# Editing a minibinder against an actinomycete ADP-ribose pyrophosphatase

An arginine projects from a helix in the site studied here, on ADP-ribose pyrophosphatase from Actinomycetes. Like any arginine, it combines a positive tip with a long, partly nonpolar stem. The binder is a 90-residue miniprotein. All structures and binding effects described here are computed, not measured.

Target sequence: MTAHVVDEWGGGWTRLNSDVKFASGWFEVRRDETRRPDGSVGHYDHVLAPPAVTVLAVNDGREVAVTRQWIYTHEEPQWRLPAGRIDQRDHTPEAAARRELAEETGVVARRWTGLGAINCADSLSNHRDHAFLATGLTLGENDLEPGEADLEVHWFPAGQLVGMTLEGQLPHAGSTFAVLSAKVRGLL

Starting binder: RDFGFEVEERDDGSTSFFYKDDDGNAIVVFAVIVDDDDDDDDYYADVVLYLFALVGGEADFLPAELENVDLDDLEELAEDFVDAYLEARQ

A model of the two together, with the target as the first chain:
Amino acid sequence: MTAHVVDEWGGGWTRLNSDVKFASGWFEVRRDETRRPDGSVGHYDHVLAPPAVTVLAVNDGREVAVTRQWIYTHEEPQWRLPAGRIDQRDHTPEAAARRELAEETGVVARRWTGLGAINCADSLSNHRDHAFLATGLTLGENDLEPGEADLEVHWFPAGQLVGMTLEGQLPHAGSTFAVLSAKVRGLL
Amino acid sequence: RDFGFEVEERDDGSTSFFYKDDDGNAIVVFAVIVDDDDDDDDYYADVVLYLFALVGGEADFLPAELENVDLDDLEELAEDFVDAYLEARQ
Repeated sequence: MTAHVVDEWGGGWTRLNSDVKFASGWFEVRRDETRRPDGSVGHYDHVLAPPAVTVLAVNDGREVAVTRQWIYTHEEPQWRLPAGRIDQRDHTPEAAARRELAEETGVVARRWTGLGAINCADSLSNHRDHAFLATGLTLGENDLEPGEADLEVHWFPAGQLVGMTLEGQLPHAGSTFAVLSAKVRGLL
Repeated sequence: RDFGFEVEERDDGSTSFFYKDDDGNAIVVFAVIVDDDDDDDDYYADVVLYLFALVGGEADFLPAELENVDLDDLEELAEDFVDAYLEARQ
């Protein structure tokens, strides 16, 4: 038996119609006709996108695996934690996190702790990032996707990474959330 | 074969089976219950085993979907999966 969680609170919004304006294998863009909480009718444009995972991988020396890669949408290189989308192979966010860590960094981790999830642009998209702490690391070769061919893995002392995060040097939302959540919880 | 897994059972019902040898090879089998029918006793469930392996410096990721698994057999199934994987690499 599959249990369904139903959100009973609608917040005063009614979806009257929903048109897919663009769809790819990566996301959908929809234009909905809605009745707003004040009763007025209008359009709401939004993005349906699969969730993602972000991994804070810490070795026994308290160094963190950090990736450097060109981020297409921002046209810049960025420091990020290992991250990627959840797809149909992944039956849980943790399964996706384990896979993405291995693919991007070649790292397999013995111990995993969930750090929670964050909505990255929640008025625009249902996209959500699930963060994990990974420890007990073993290193191997990575297996990069074509869009990640320039990806480099660097190891930063945890204290330096926290400082970089507070200075805005990890602009990826899942990376900032993972680092600061773990730090505040005493896990980093 | 008995790998002497380090086993971690999670609150969400998943289990990891971790093996590392002296040569730097590491294998994790991560077991997830994916179809939890009304018969929520320990007789049967559908399970996915995810094998993550670092062997000879090479990483592999292999899912295996299993139906009607006795959850008391998960460690034995993980051992069988690792054995099959290692044999296939030879």

Each variant is made from, and compared with, the best design so far, called the reference. Edits always refer to the binder.

## F18T, V48T and F61D

Polar residues replace the binder's Phe18, Val48 and Phe61, on strands 2, 4 and 5. Their original contacts are unknown, because the starting design has no reliable placement on the target. For binding, the combination is predicted to be detrimental. The variant cannot be placed reliably either, so contacts offer no explanation.

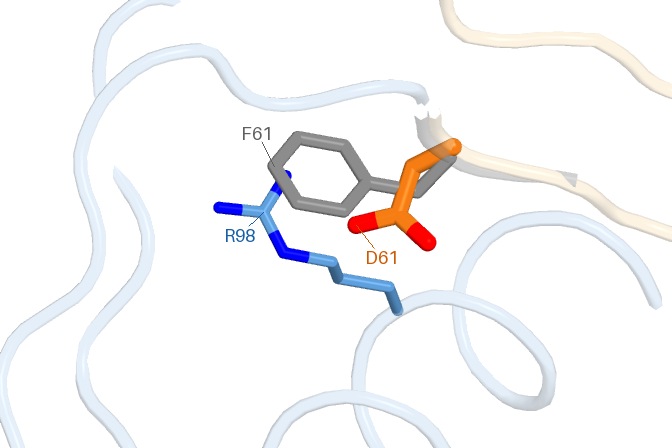
F61D near target Arg98, with the old binder laid onto the new pose; the old side chain is gray, the new one orange and target residues blue. The close-ups each come from a single predicted structure, whose polar contacts are dashed; the discussion ignores those that don't recur across predictions.

## F30I

Binder Phe30, on strand 3 and without known partners, becomes isoleucine. This variant is predicted to bind less avidly than the reference. Its position stays uncertain, as does the cause of the loss.

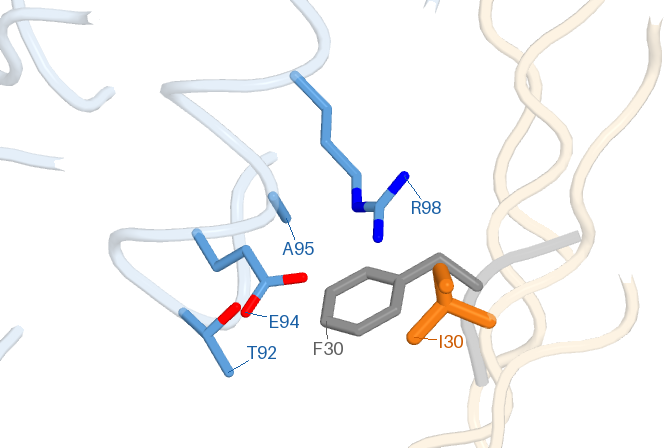
F30I with target Thr92, Glu94, Ala95 and Arg98.

## F18R

Binder Phe18, its contacts still undefined, trades its ring for a positive side chain. With F18R, modelled binding comes out weaker than for the reference. No dependable interface emerges, and the starting design remains the reference.

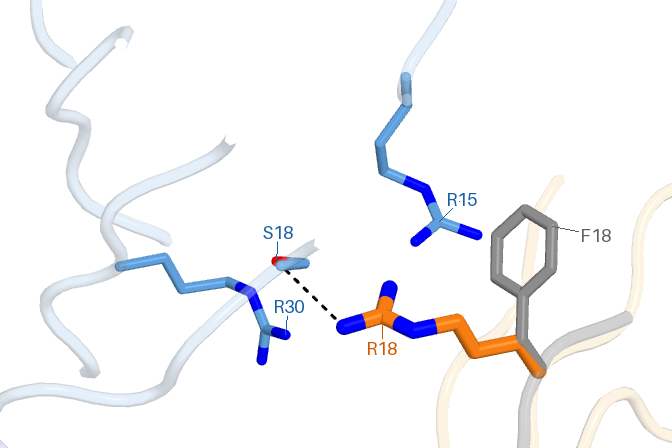
F18R with target Arg15, Ser18 and Arg30, the old binder laid onto the new pose.

## E58K

This edit reverses the charge of binder Glu58, a strand 5 residue with no assignable contacts. After E58K, the binder is expected to gain affinity over the reference, and the edit is carried forward.

The binder now adopts a well-defined pose, yet its Lys58 makes no lasting target contact. Relief of repulsion between this very acidic binder and nearby target Glu141 may contribute, but the contacts do not establish that.

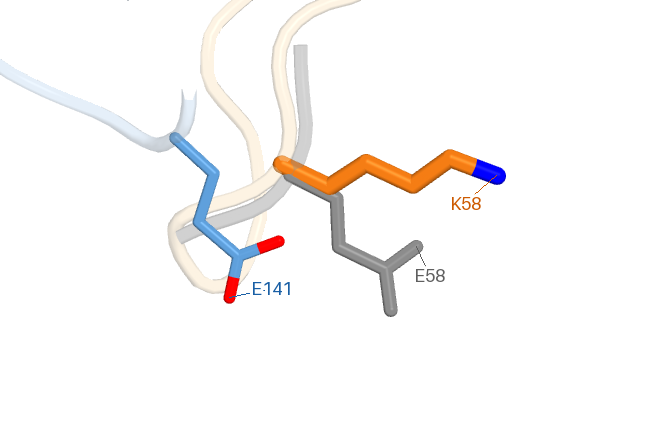
E58K with target Glu141.

## F30I, L54D and G57D

In the new reference, binder Phe30 rests against target Glu94, Ala95 and Arg98. Binder Leu54, on strand 4, covers target Val108, Thr138, Leu139 and Gly140, while binder Gly57, in a loop, forms a backbone-to-backbone hydrogen bond with target Glu141.

Together, the edits are predicted to be severely detrimental, and the defined pose disappears. Removing a ring, burying a charge and constraining a glycine loop could each hurt, but their shares cannot be separated.

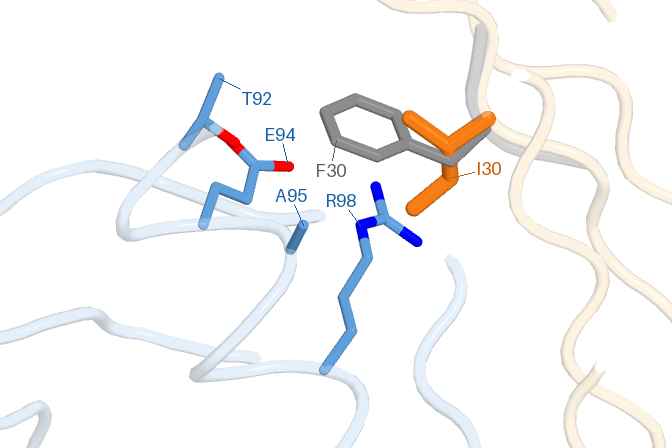
F30I with target Thr92, Glu94, Ala95 and Arg98, the variant laid onto the earlier design's pose.

## F18L

Leucine replaces binder Phe18, which lies against target Arg110. The variant is expected to bind far less avidly than the reference. It has no settled orientation. Hydrophobicity alone seems insufficient here, perhaps because a flat ring suits arginine's planar tip better than a branched chain does.

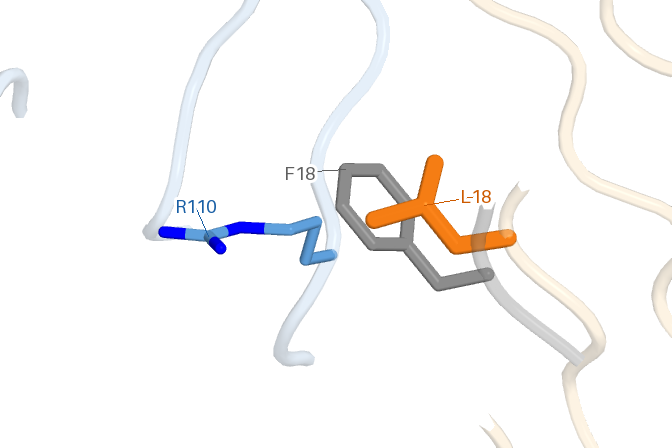
F18L with target Arg110.

## F61I

Binder Phe61, which leans on target Arg99, becomes isoleucine. Computed binding comes out about equal to that of the reference, which keeps Phe61. The isoleucine still meets target Arg99 and also reaches Ala102, suggesting that nonpolar bulk serves here without a ring.

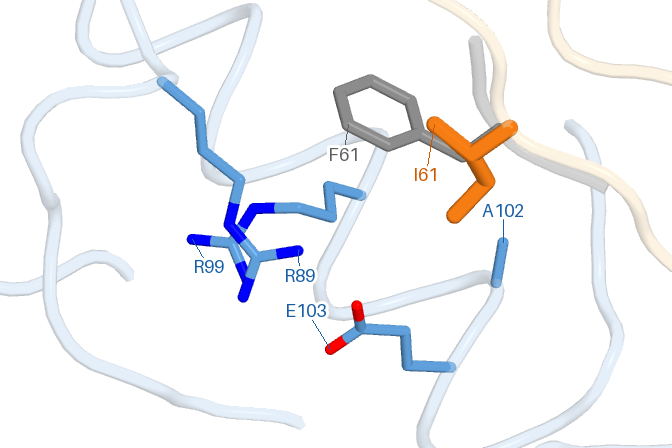
F61I with target Arg89, Arg99, Ala102 and Glu103.

## K58R

Binder Lys58, which has no persistent target partner, becomes arginine. After K58R, the binder is expected to lose affinity relative to the reference. Its placement becomes unreliable. Both residues are positive, so charge alone cannot account for the preference for lysine, which the contacts leave unexplained.

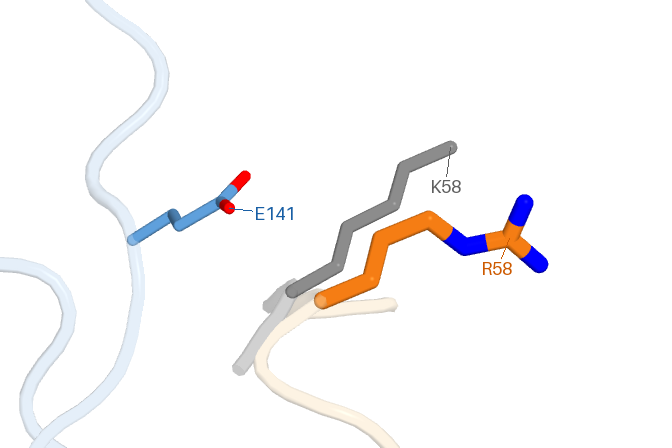
K58R with target Glu141.

## E6W

Tryptophan replaces binder Glu6, on strand 1, which lies alongside target Arg110 and forms a salt bridge with it. The edit is predicted to be detrimental to binding. No clear pose remains, plausibly because a bulky neutral ring cannot replace the charge pairing.

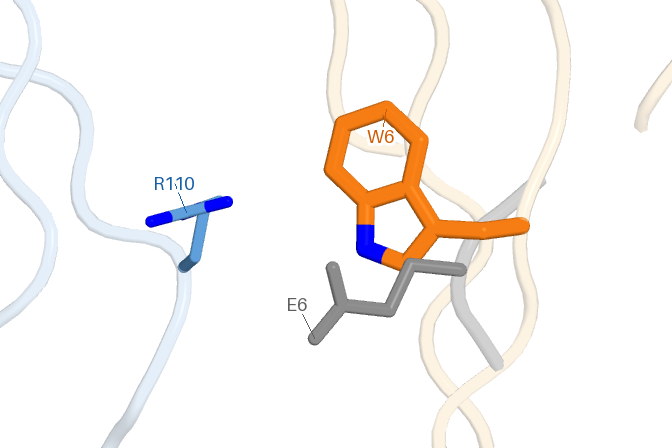
E6W with target Arg110.

## E79D

Binder Glu79, in the helix and without stable target contacts, is shortened by one methylene. The variant is predicted to bind much less avidly than the reference, and its docking becomes uncertain. Interface contacts do not explain this. Aspartate favors helices less than glutamate does, so the binder's own fold may suffer.

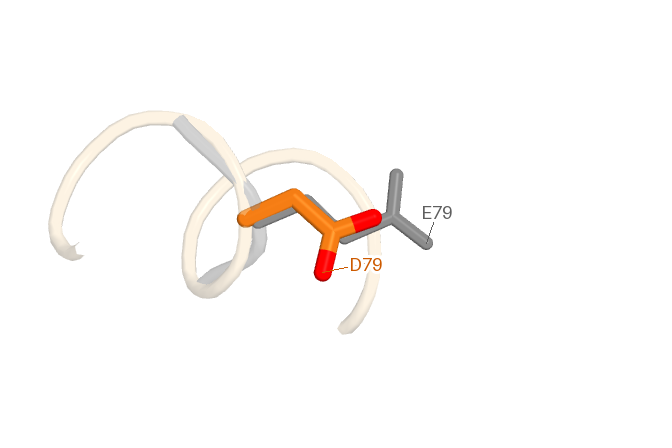
E79D, with no target residue close enough to be drawn.

## E6R

Binder Glu6, the salt-bridge partner of target Arg110, now takes the opposite charge. With E6R, predicted binding comes out weaker than for the reference, with no trustworthy pose. As with tryptophan, loss of the acid is a likely cause, and here like charges may also repel.

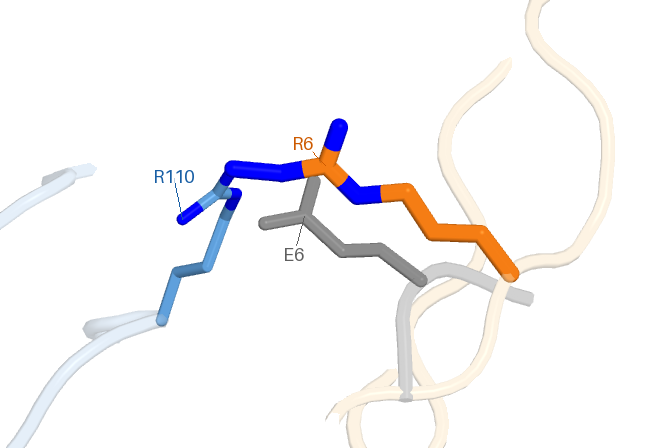
E6R with target Arg110.

## S16D

Aspartate replaces binder Ser16, on strand 2, which only grazes target Arg98. After S16D, the binder is expected to show a large gain in affinity, and this variant becomes the reference.

Binder Asp16 forms a salt bridge with target Arg98. Elsewhere, binder Val28 loses contact with target Val108, and binder Val32 with target Thr92. Pairing the arginine's charged tip apparently outweighs that lost packing.

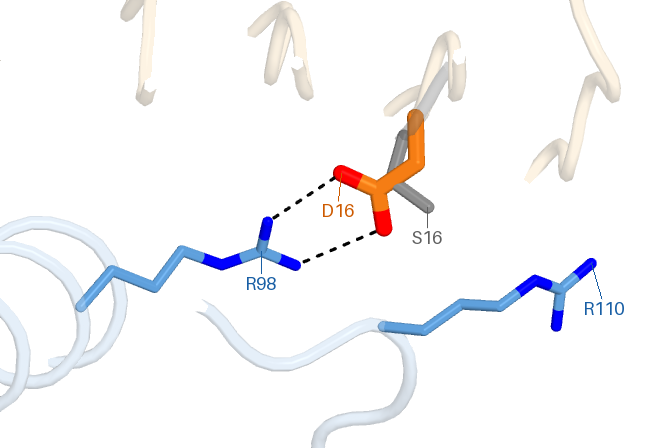
S16D with target Arg98 and Arg110.

## E6A, F52M and F61G

Before these edits, binder Glu6 pairs with target Arg110, and binder Phe61 touches target Arg99. Binder Phe52, on strand 4, nestles among target Arg98, Arg99 and Val108.

For binding, the set is predicted to be strongly detrimental. The variant has no credible placement. Losing both charge pairing and aromatic surface probably strips away too much interface, though no single edit can be blamed.

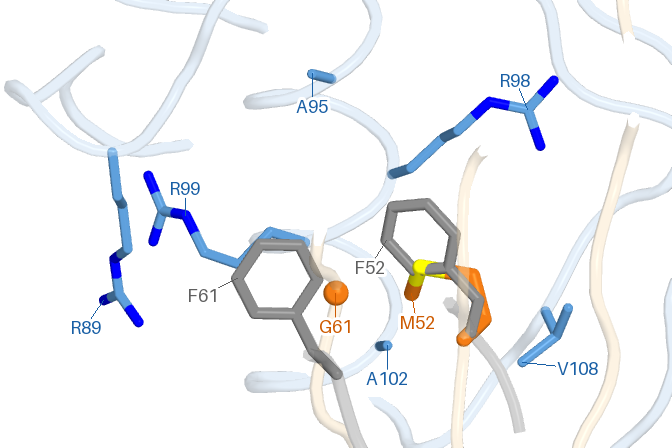
F52M and F61G with target Arg89, Ala95, Arg98, Arg99, Ala102 and Val108.

## F30E

Glutamate replaces binder Phe30, whose ring spans target Glu94, Ala95 and Arg98. This variant is expected to bind far less avidly than the reference, and its contacts cannot be resolved. An acid might pair with target Arg98, but would also approach target Glu94. Since isoleucine also fares worse in the starting design, the broad ring itself probably matters.

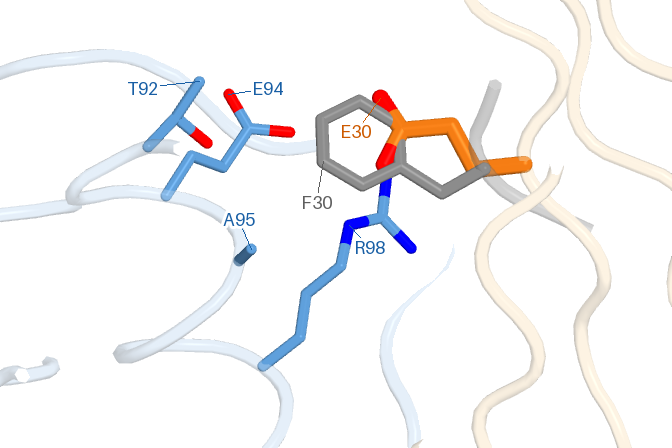
F30E with target Thr92, Glu94, Ala95 and Arg98.

## L54V

Binder Leu54, currently touching target Val108, Thr138 and Leu139, shrinks to valine. Modelled binding comes out stronger than for the reference, and L54V is kept.

The valine retains those partners and adds target Gly140, while binder Ala59 gains a backbone-to-backbone hydrogen bond with target Glu141. A shorter side chain that favors strands may let the two backbones approach more closely.

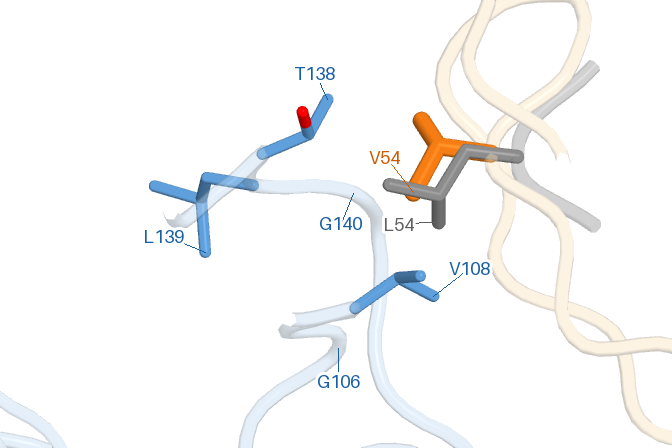
L54V with target Gly106, Val108, Thr138, Leu139 and Gly140.

## A26V, V34I and P63E

On binder strand 3, Ala26 contacts target Thr138 and Val34 contacts target His91. Binder Pro63, on strand 5, has no consistent partner. After these edits, the binder is expected to gain affinity over the reference, and all three are kept.

Binder Val26 and Ile34 meet the same partners with larger side chains. Binder Glu63 lies against target Arg89 without a modelled salt bridge, and binder Phe61 exchanges a contact with target Arg89 for one with Glu103. Fuller packing or a more regular strand without proline could help, but no edit is tested alone.

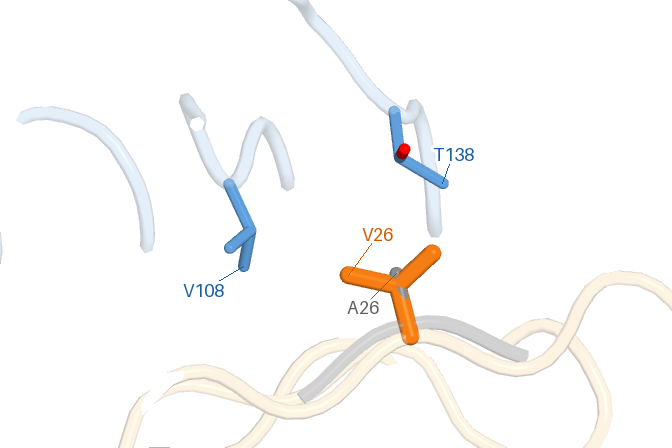
A26V with target Val108 and Thr138.

## S16D, A26V, V34I, L54V, E58K and P63E together

The overall best design carries these six edits. It has a confidently modelled interface and is predicted to bind far more strongly than the starting design.

Final binder: RDFGFEVEERDDGSTDFFYKDDDGNVIVVFAVIIDDDDDDDDYYADVVLYLFAVVGGKADFLEAELENVDLDDLEELAEDFVDAYLEARQ

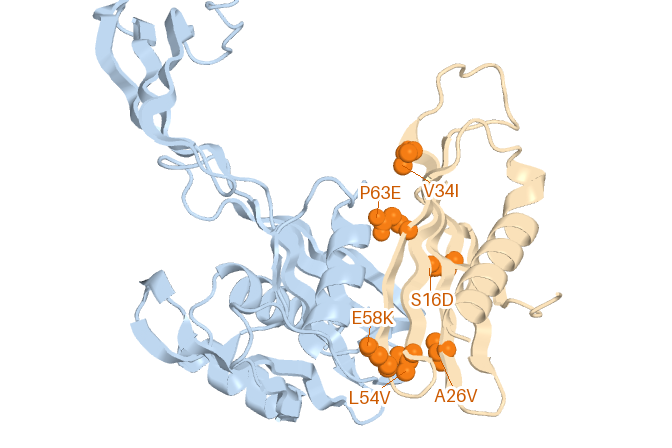
The whole final complex, with the target pale blue, the binder pale orange and side chains that differ from the start as orange spheres.

## What this target wants from a binder

The predictions favor meeting the target's arginines with both acids and rings. Target Arg98 takes a salt bridge from binder Asp16 and packing from binder Phe30 and Phe52. Target Arg110 is similarly served by binder Glu6 and Phe18. Against target Arg99, binder position 61 accepts phenylalanine or isoleucine.

Near target Val108, the predictions favor a compact nonpolar valine at binder position 54, with binder Gly57 and Ala59 hydrogen-bonding to the backbone of target Glu141. Binder Val26, Ile34 and Glu63 are supported as a group, and lysine is preferred at position 58 for unclear reasons.

They argue against replacing the binder's rings at 18 and 30, removing its acid at 6, or assuming that conservative edits are safe: even K58R and E79D, at positions with no stable target contact, weaken predicted binding.